Fitting an antibody to the loops of a HicA toxin

Leucine, methionine and glycine give an antibody little polar side-chain chemistry to recognize. A site rich in them has to be read largely through its shape, its greasy surface and its exposed backbone. That was the problem posed here by a type II toxin-antitoxin system HicA family toxin, and the binder was an antibody Fv.

The target sequence: MSTLTIDAGELTAAEIIDALEDGQRVVVRLEMLGGVHEVTLRHDGTTYYCDTPTTLHKHDSADEMRTCIERMGYGRD

The starting design: VH: QITLKESGPTLVKPTQTLTLTCTVSGFSLTDYDVHWIRQPPGKALEWLGVIYDDDKIKYNAAFMSRLTITKDNSKNQVVLTMNNMDPVDTATYYCARNDKFHHPIAYWGQGTLVTVSS VL: DIQMTQSPSSLSASVGDRVTITCKASQDIYIWLAWYQQKPGKAPKLLIYDASSRQTGVPDRFSGSGYGTDFTFTISSLQPEDIATYFCQQYKSITGTFGQGTKLEIK

This is the structural model for those sequences.
Amino acid sequence: MSTLTIDAGELTAAEIIDALEDGQRVVVRLEMLGGVHEVTLRHDGTTYYCDTPTTLHKHDSADEMRTCIERMGYGRD
Amino acid sequence: QITLKESGPTLVKPTQTLTLTCTVSGFSLTDYDVHWIRQPPGKALEWLGVIYDDDKIKYNAAFMSRLTITKDNSKNQVVLTMNNMDPVDTATYYCARNDKFHHPIAYWGQGTLVTVSS
Amino acid sequence: DIQMTQSPSSLSASVGDRVTITCKASQDIYIWLAWYQQKPGKAPKLLIYDASSRQTGVPDRFSGSGYGTDFTFTISSLQPEDIATYFCQQYKSITGTFGQGTKLEIK
């Protein structure tokens, strides 16, 4: 399993999902007021995960995961 | 128990330099960022700047020509210096820390009111 | 800077009422918004982070919702101890900006 580390907005939501479906783990780096966030995105073959420092978000479909990526600002618009 | 406490003068004359010290306990300055925020009486809070755990600094652009933030990890102190004070700089000054890595500010000092007046 | 505009500036309500306060951002801040309570003479207290997540120890009557530019803070049943000023802060950018606040009074 490989890990792809990106800055927020470096890839589109579609490109991130393609990487997850290819079996990669995606770490997104965000620079915000509280410093640098790292959020881990992954797919176990069934469920998409968005692992933040405070919560684990689970999504049952690529469409739900795309919405999450877009709402959180991880992807390029 | 996580605490932050601001100390320094409560009255400063126009054109003088303000120096405030934030003394922290219950955490290490090498592990957490410390922010400075002020609140003019009856007005919105204004974020002034942050010193990160790795000693990097960011300032609010509106204030950066007059601000210096430093810290001494061994003394558990973060110091705010603000030059050329004006009556509009009258405010309660807070130092503050995030709750967890990369999260919004959750731990605040009690604040110290600084009045800038002749 | 990202501007945060709160509505209303002040509001009077009775114990038991549902209270709603809004913040609007001048540009997309995704979910990166917090809500604070500030009682007279005290430092702010964090209630809600990431638009809708309740901070530990915060009562269930406090909630937040929204994303993008339009955010809502709700007290489902107002209690006497909820007299305070409430304000939002965006932290999508390094220069975190605050809303001007909503003063809540009990009538």
């Amino acid at each position: 399993m490989s890990t792809l580390t990106i800055d927020a907005g470096e890839l589109t939501a579609a490109e991130i999902i393609d990487a997850l479906e290819d079996g990669q783990r995606v770490v997104v780096r965000l620079e915000m007021l509280g410093g640098v966030h790292e959020v881990t995105l992954r797919h176990d073959g069934t469920t998409y995960y968005c692992d933040t420092p405070t919560t684990l978000h689970k999504h049952d479909s690529a469409d739900e995961m795309r919405t999450c990526i877009e709402r959180m600002g991880y992807g390029r618009d | 128990q996580i605490t932050l406490k601001e100390s320094g003068p409560t009255l400063v004359k126009p054109t003088q330099t303000l120096t405030l010290t934030c003394t922290v306990s219950g955490f290490s300055l090498t592990d957490y960022d410390v922010h400075w925020i002020r609140q003019p009486p009856g007005k919105a809070l204004e974020w002034l700047g942050v010193i990160y755990d790795d000693d990097k600094i960011k300032y609010n652009a509106a204030f950066m020509s007059r601000l210096t933030i430093t810290k001494d990890n061994s003394k558990n102190q973060v110091v705010l210096t603000m030059n050329n004070m004006d009556p509009v700089d009258t405010a309660t000054y807070y130092c503050a820390r995030n709750d967890k890595f990369h999260h919004p500010i959750a731990y605040w000092g009690q604040g110290t009111l600084v009045t800038v007046s002749s | 800077d990202i501007q945060m505009t709160q509505s209303p500036s002040s509001l009077s309500a009775s114990v038991g009422d549902r209270v709603t306060i809004t913040c609007k951002a001048s540009q997309d801040i995704y979910i990166w918004l917090a809500w604070y309570q500030q009682k007279p003479g005290k430092a702010p207290k964090l209630l809600i982070y990431d638009a809708s997540s309740r901070q530990t120890g915060v009562p269930d009557r406090f909630s937040g919702s929204g994303y993008g530019t339009d955010f809502t803070f709700t007290i489902s049943s107002l209690q006497p101890e909820d007299i305070a000023t409430y304000f939002c802060q965006q932290y999508k950018s390094i220069t975190g900006t605050f809303g001007q606040g909503t003063k809540l009074e009990i009538k």

All structures and effects on binding were computed by a predictive model, and none was measured. Binder residues are marked HC for the heavy chain or LC for the light chain, and unmarked residues belong to the target. Numbering runs sequentially along each chain and follows no antibody scheme.

At the start, the target's Leu33 lay against HC His35, HC Trp47, HC Ile105 and LC Tyr91. The first light-chain binding loop, CDR-L1, covered a second patch around Arg71 and Met72, at the end of a helix.

The LC Lys92Arg variant showed improved predicted binding over the starting design. In CDR-L3, the lysine had only grazed Glu31 and Met32, whereas arginine rested against Leu30 and hydrogen-bonded to the backbone of Glu31. LC Trp32 also gained contact with Leu30 and His37. Both side chains are positive, so the benefit probably came from arginine's reach and its flat, hydrogen-bonding tip. The substitution was carried forward.

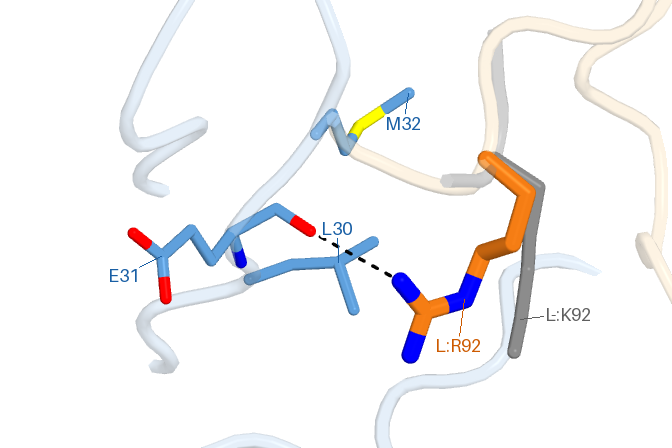
LC Lys92Arg, with the old side chain in gray, the new one in orange, and target Leu30, Glu31 and Met32 in blue. Here and below, any dashes link polar atoms that lie close in one sampled model; a bond that most other predictions lack is treated as absent in the text.

With LC Arg92Ala, the binder was expected to bind far less tightly than the best design so far. A methyl group could hardly replace arginine's packing on Leu30 or its bond to Glu31, although this candidate could not be placed reliably enough to confirm that explanation. Arginine stayed.

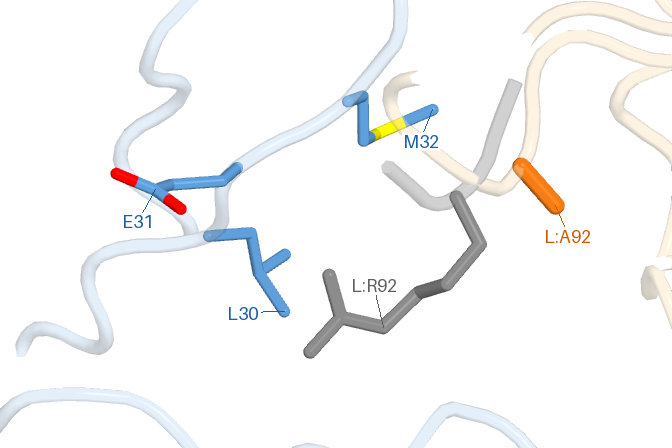
LC Arg92Ala beside target Leu30, Glu31 and Met32.

What HC Phe101Tyr and LC Ile31Thr together did to modelled binding was reduce it sharply. In CDR-H3, tyrosine settled against Pro53 and Thr54, which phenylalanine had only brushed. In CDR-L1, however, the smaller, more polar threonine gave up most of isoleucine's contact with Arg71 and Met72, and LC Arg92 lost its hold on Leu30 and Glu31. The light-chain losses plausibly outweighed the gain, and neither substitution was kept.

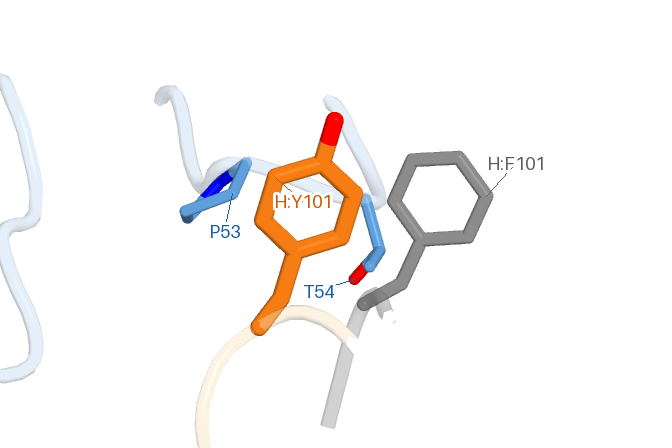
HC Phe101Tyr beside target Pro53 and Thr54.

HC Tyr52Ser with LC Ser93Val was worth a look, because it impaired predicted binding. The CDR-H2 tyrosine had lain against Gly35, where the lack of a side chain lets a ring approach the backbone, and serine made no lasting contact. In CDR-L3, valine lost the backbone hydrogen bond to Leu33 and only skimmed that residue and Met32. Either change could have been responsible, and both were dropped.

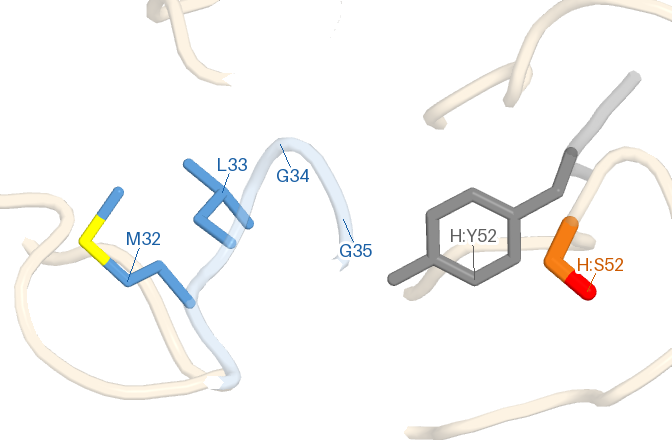
HC Tyr52Ser with the target loop from Met32 to Gly35.

With HC His102Ser, predicted affinity stayed about where it was. This CDR-H3 histidine had touched His37 in the starting design but had no consistent partner in the best design so far. Serine made contact with His37 to no evident benefit and was not adopted.

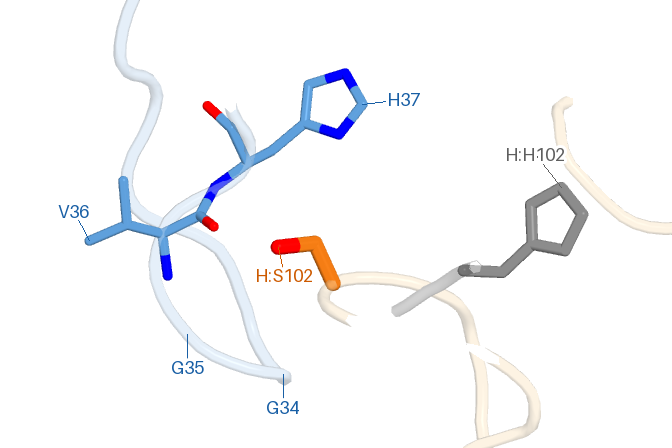
HC His102Ser near target Gly34 to His37, with the old binder laid onto the new pose.

The LC Ser93Gly variant showed essentially unchanged computed binding. Serine's hydrogen bond to Leu33 ran from backbone to backbone, and glycine made it too, which suggested that the side chain added little. Serine was retained.

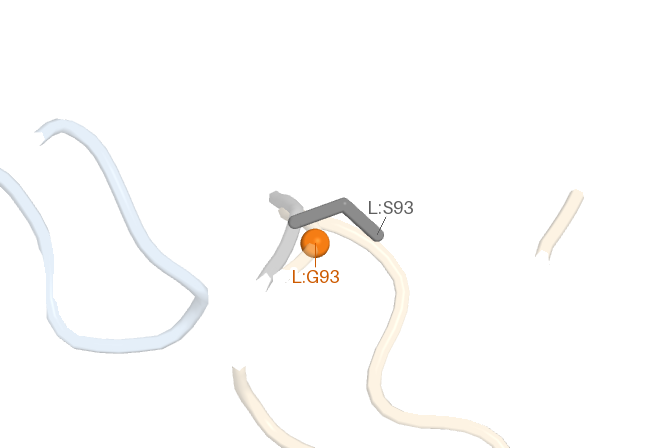
LC Ser93Gly, with no target residue near enough to draw.

With LC Thr95Pro, the binder was expected to bind more tightly. Neither residue made steady contact with the target, but their CDR-L3 neighbors shifted. LC Ile94 moved from Glu31 to Leu33, a more natural partner for a hydrocarbon side chain, while LC Tyr91 lost contact with Met32 and LC Ser93 lost its bond to Leu33. Proline restricts the backbone and may have favored a better-fitting loop, though the contacts alone did not explain the gain. This candidate became the best design so far.

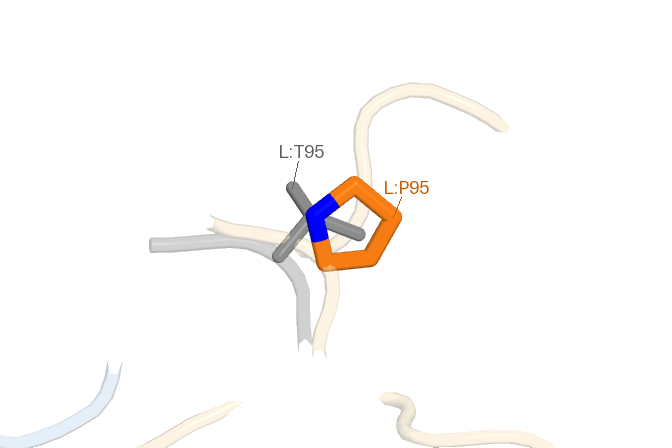
LC Thr95Pro, with no target residue within drawing range.

What HC His102Ser did to predicted binding in this new background was essentially nothing. The histidine now lay against Gly34 and hydrogen-bonded to its backbone, while serine only brushed Met32, His37 and Thr54. The histidine's contacts apparently brought little net benefit, but the substitution was not kept.

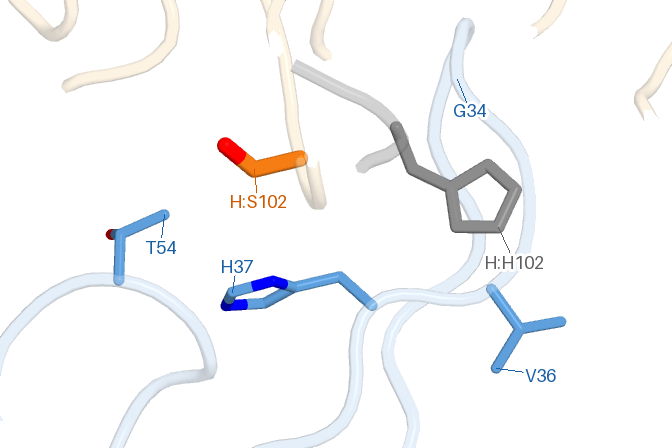
HC His102Ser among target Gly34, Val36, His37 and Thr54.

HC Tyr52Arg with LC Tyr30Lys deserved a look, because it severely impaired modelled binding. HC Tyr52 had by now been covering Gly34 and Gly35 and hydrogen-bonding to the Leu33 backbone, and arginine traded this for a salt bridge with Glu31. In CDR-L1, lysine kept tyrosine's contact with Met72 and Gly73 but lost Arg71, perhaps through charge repulsion. The hydrogen bonds from HC His102 to Gly34 and from LC Ile31 to Arg71 also disappeared, as did packing between HC Lys100 and Thr54. A new ion pair seemed poor compensation for the fit of the rings, and both tyrosines stayed.

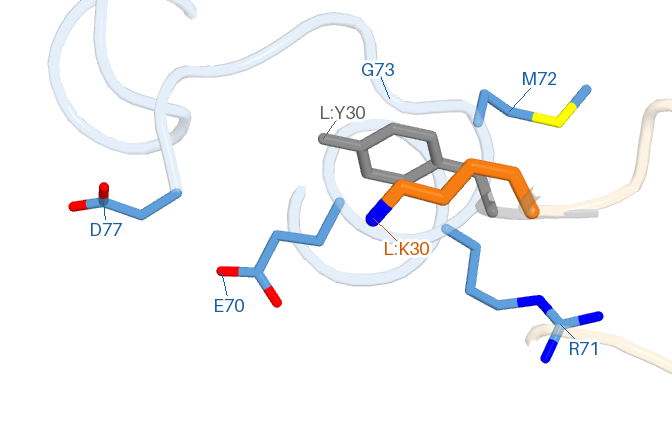
LC Tyr30Lys beside target Glu70 to Gly73 and Asp77.

When HC Asp33Ser and HC His102Gly were combined, predicted affinity increased. In CDR-H1, serine only grazed Gly34, as aspartate had. Glycine gave up histidine's packing and hydrogen bond at Gly34, keeping only a light touch there and at Met32. No new interaction accounted for the result. Removing a charge near the interface or relieving crowding in CDR-H3 might have helped, but neither substitution was tried alone. Both were carried forward.

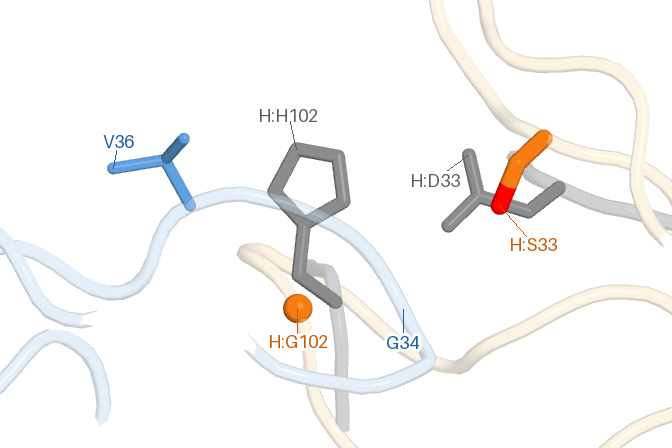
HC His102Gly and HC Asp33Ser near target Gly34 and Val36.

The variant with LC Ile31Asp and LC Ile94Trp showed greatly reduced predicted binding. LC Ile31 had packed against Arg71 and Met72 and shared a backbone hydrogen bond with Arg71, while LC Ile94 had rested on Leu33. No trustworthy pose emerged for this candidate. A charge beside methionine or an oversized ring beside leucine could each have spoiled the fit, and both substitutions were discarded.

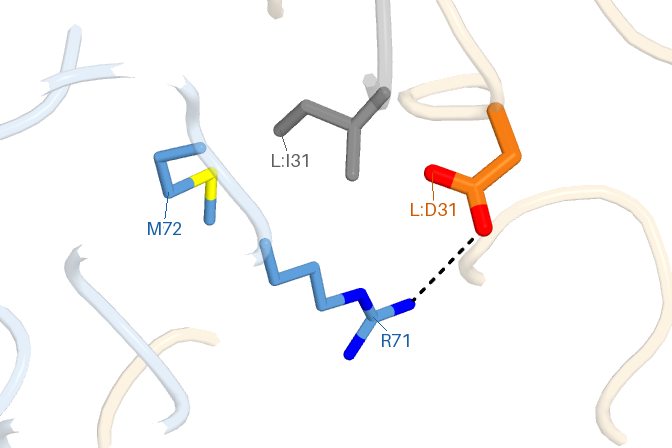
LC Ile31Asp beside target Arg71 and Met72.

With HC Tyr32Asp, the binder was expected to bind about as tightly as the best design so far. Neither residue at this CDR-H1 position engaged the target steadily. Elsewhere, LC Tyr30 gained a hydrogen bond to Asp77 and HC His103 lost contact with Thr54, changes that may have offset each other. Tyrosine was kept.

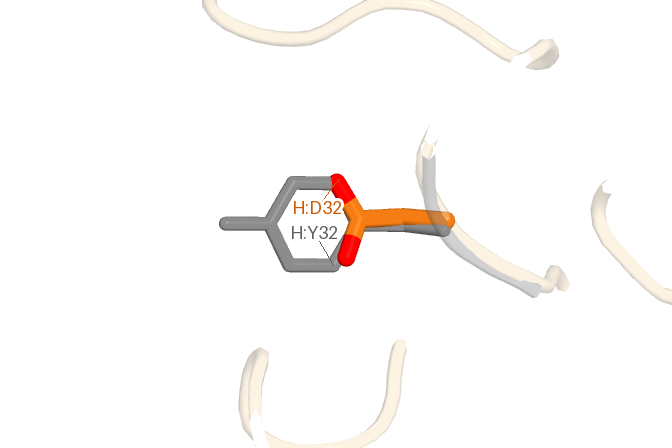
HC Tyr32Asp, with no target residue close enough to appear.

The effect of LC Trp32Asn and LC Tyr91Met on computed binding was to reduce it. The CDR-L1 tryptophan had spanned Leu30, Met32, His37 and Met72 and hydrogen-bonded to the Met72 backbone, whereas asparagine reached only Met32. In CDR-L3, methionine preserved tyrosine's packing and backbone bond with Leu33. Nearby, LC Ile31 and LC Arg92 lost their hydrogen bonds, and LC Ile94 left Leu33. The contacts pointed to the missing indole ring as the likelier cause, though the pair could not establish that. Neither change was adopted.

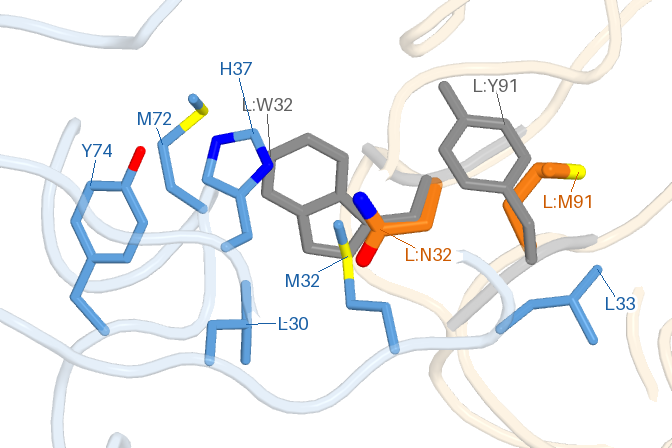
LC Trp32Asn and LC Tyr91Met among target Leu30, Met32, Leu33, His37, Met72 and Tyr74.

LC Gly96Val merited a look, because it greatly impaired predicted binding. Valine packed directly against Leu33, which this CDR-L3 glycine had scarcely reached. Yet Leu33 lost its contact with HC Trp47 and its backbone bond to LC Tyr91, and LC Trp32 came away from His37. The added bulk probably displaced the leucine from its seat, and glycine stayed.

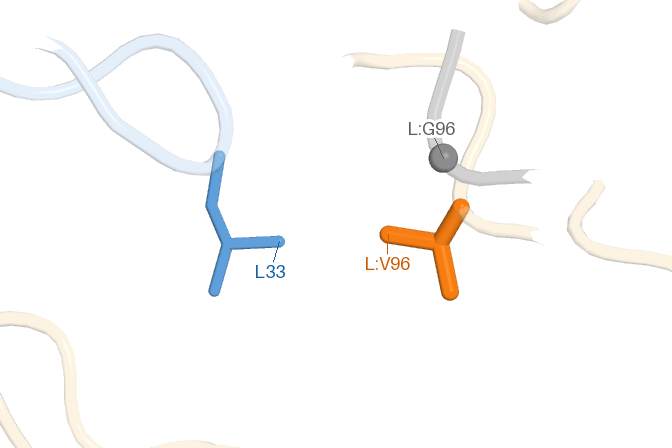
LC Gly96Val beside target Leu33.

With LC Ile31Tyr, predicted affinity fell steeply. Tyrosine still touched Met72 but lost isoleucine's packing and backbone bond with Arg71. Next door, LC Trp32 lost its contact with Leu30 and its bond to Met72, and a new salt bridge between HC Lys58 and Glu31 did not make up the difference. The ring seemed a poor fit for the space isoleucine had filled, and it was rejected.

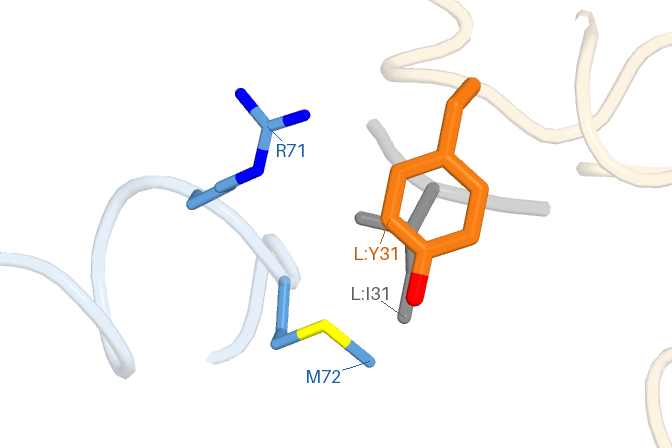
LC Ile31Tyr beside target Arg71 and Met72.

The best design overall carried LC Lys92Arg, LC Thr95Pro, HC Asp33Ser and HC His102Gly. It was predicted to bind far better than the start, and its interface was modelled with confidence.

The final design: VH: QITLKESGPTLVKPTQTLTLTCTVSGFSLTDYSVHWIRQPPGKALEWLGVIYDDDKIKYNAAFMSRLTITKDNSKNQVVLTMNNMDPVDTATYYCARNDKFGHPIAYWGQGTLVTVSS VL: DIQMTQSPSSLSASVGDRVTITCKASQDIYIWLAWYQQKPGKAPKLLIYDASSRQTGVPDRFSGSGYGTDFTFTISSLQPEDIATYFCQQYRSIPGTFGQGTKLEIK

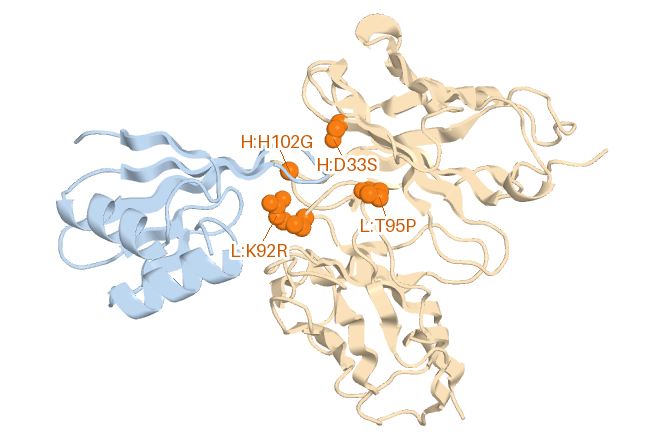
The whole final complex, with the target in pale blue, the binder in pale orange and the side chains that differ from the start as orange spheres.

The predictions favored a binder that surrounded Leu33 with HC His35, HC Trp47, LC Tyr91 and LC Ile94, while LC Gly96 left it room. On the helix side, they favored the rings of LC Tyr30 and LC Tyr67 against Arg71, a medium-sized hydrophobic residue at LC 31, and the broad indole of LC Trp32 bridging the two patches. Arginine at LC 92 and tyrosine at HC 52 each combined packing with a hydrogen bond to the target's backbone. Away from the main contacts, proline was preferred at LC 95, as was the small, neutral pair of HC Ser33 and HC Gly102.

The clearest things to avoid were alanine at LC 92, tyrosine at LC 31 and added bulk at LC 96. Paired substitutions also argued against replacing the rings at HC 52, LC 30 and LC 32 with small polar or charged side chains. In these models, close packing and backbone hydrogen bonds suited the site, and a new salt bridge did not rescue a design that had lost them.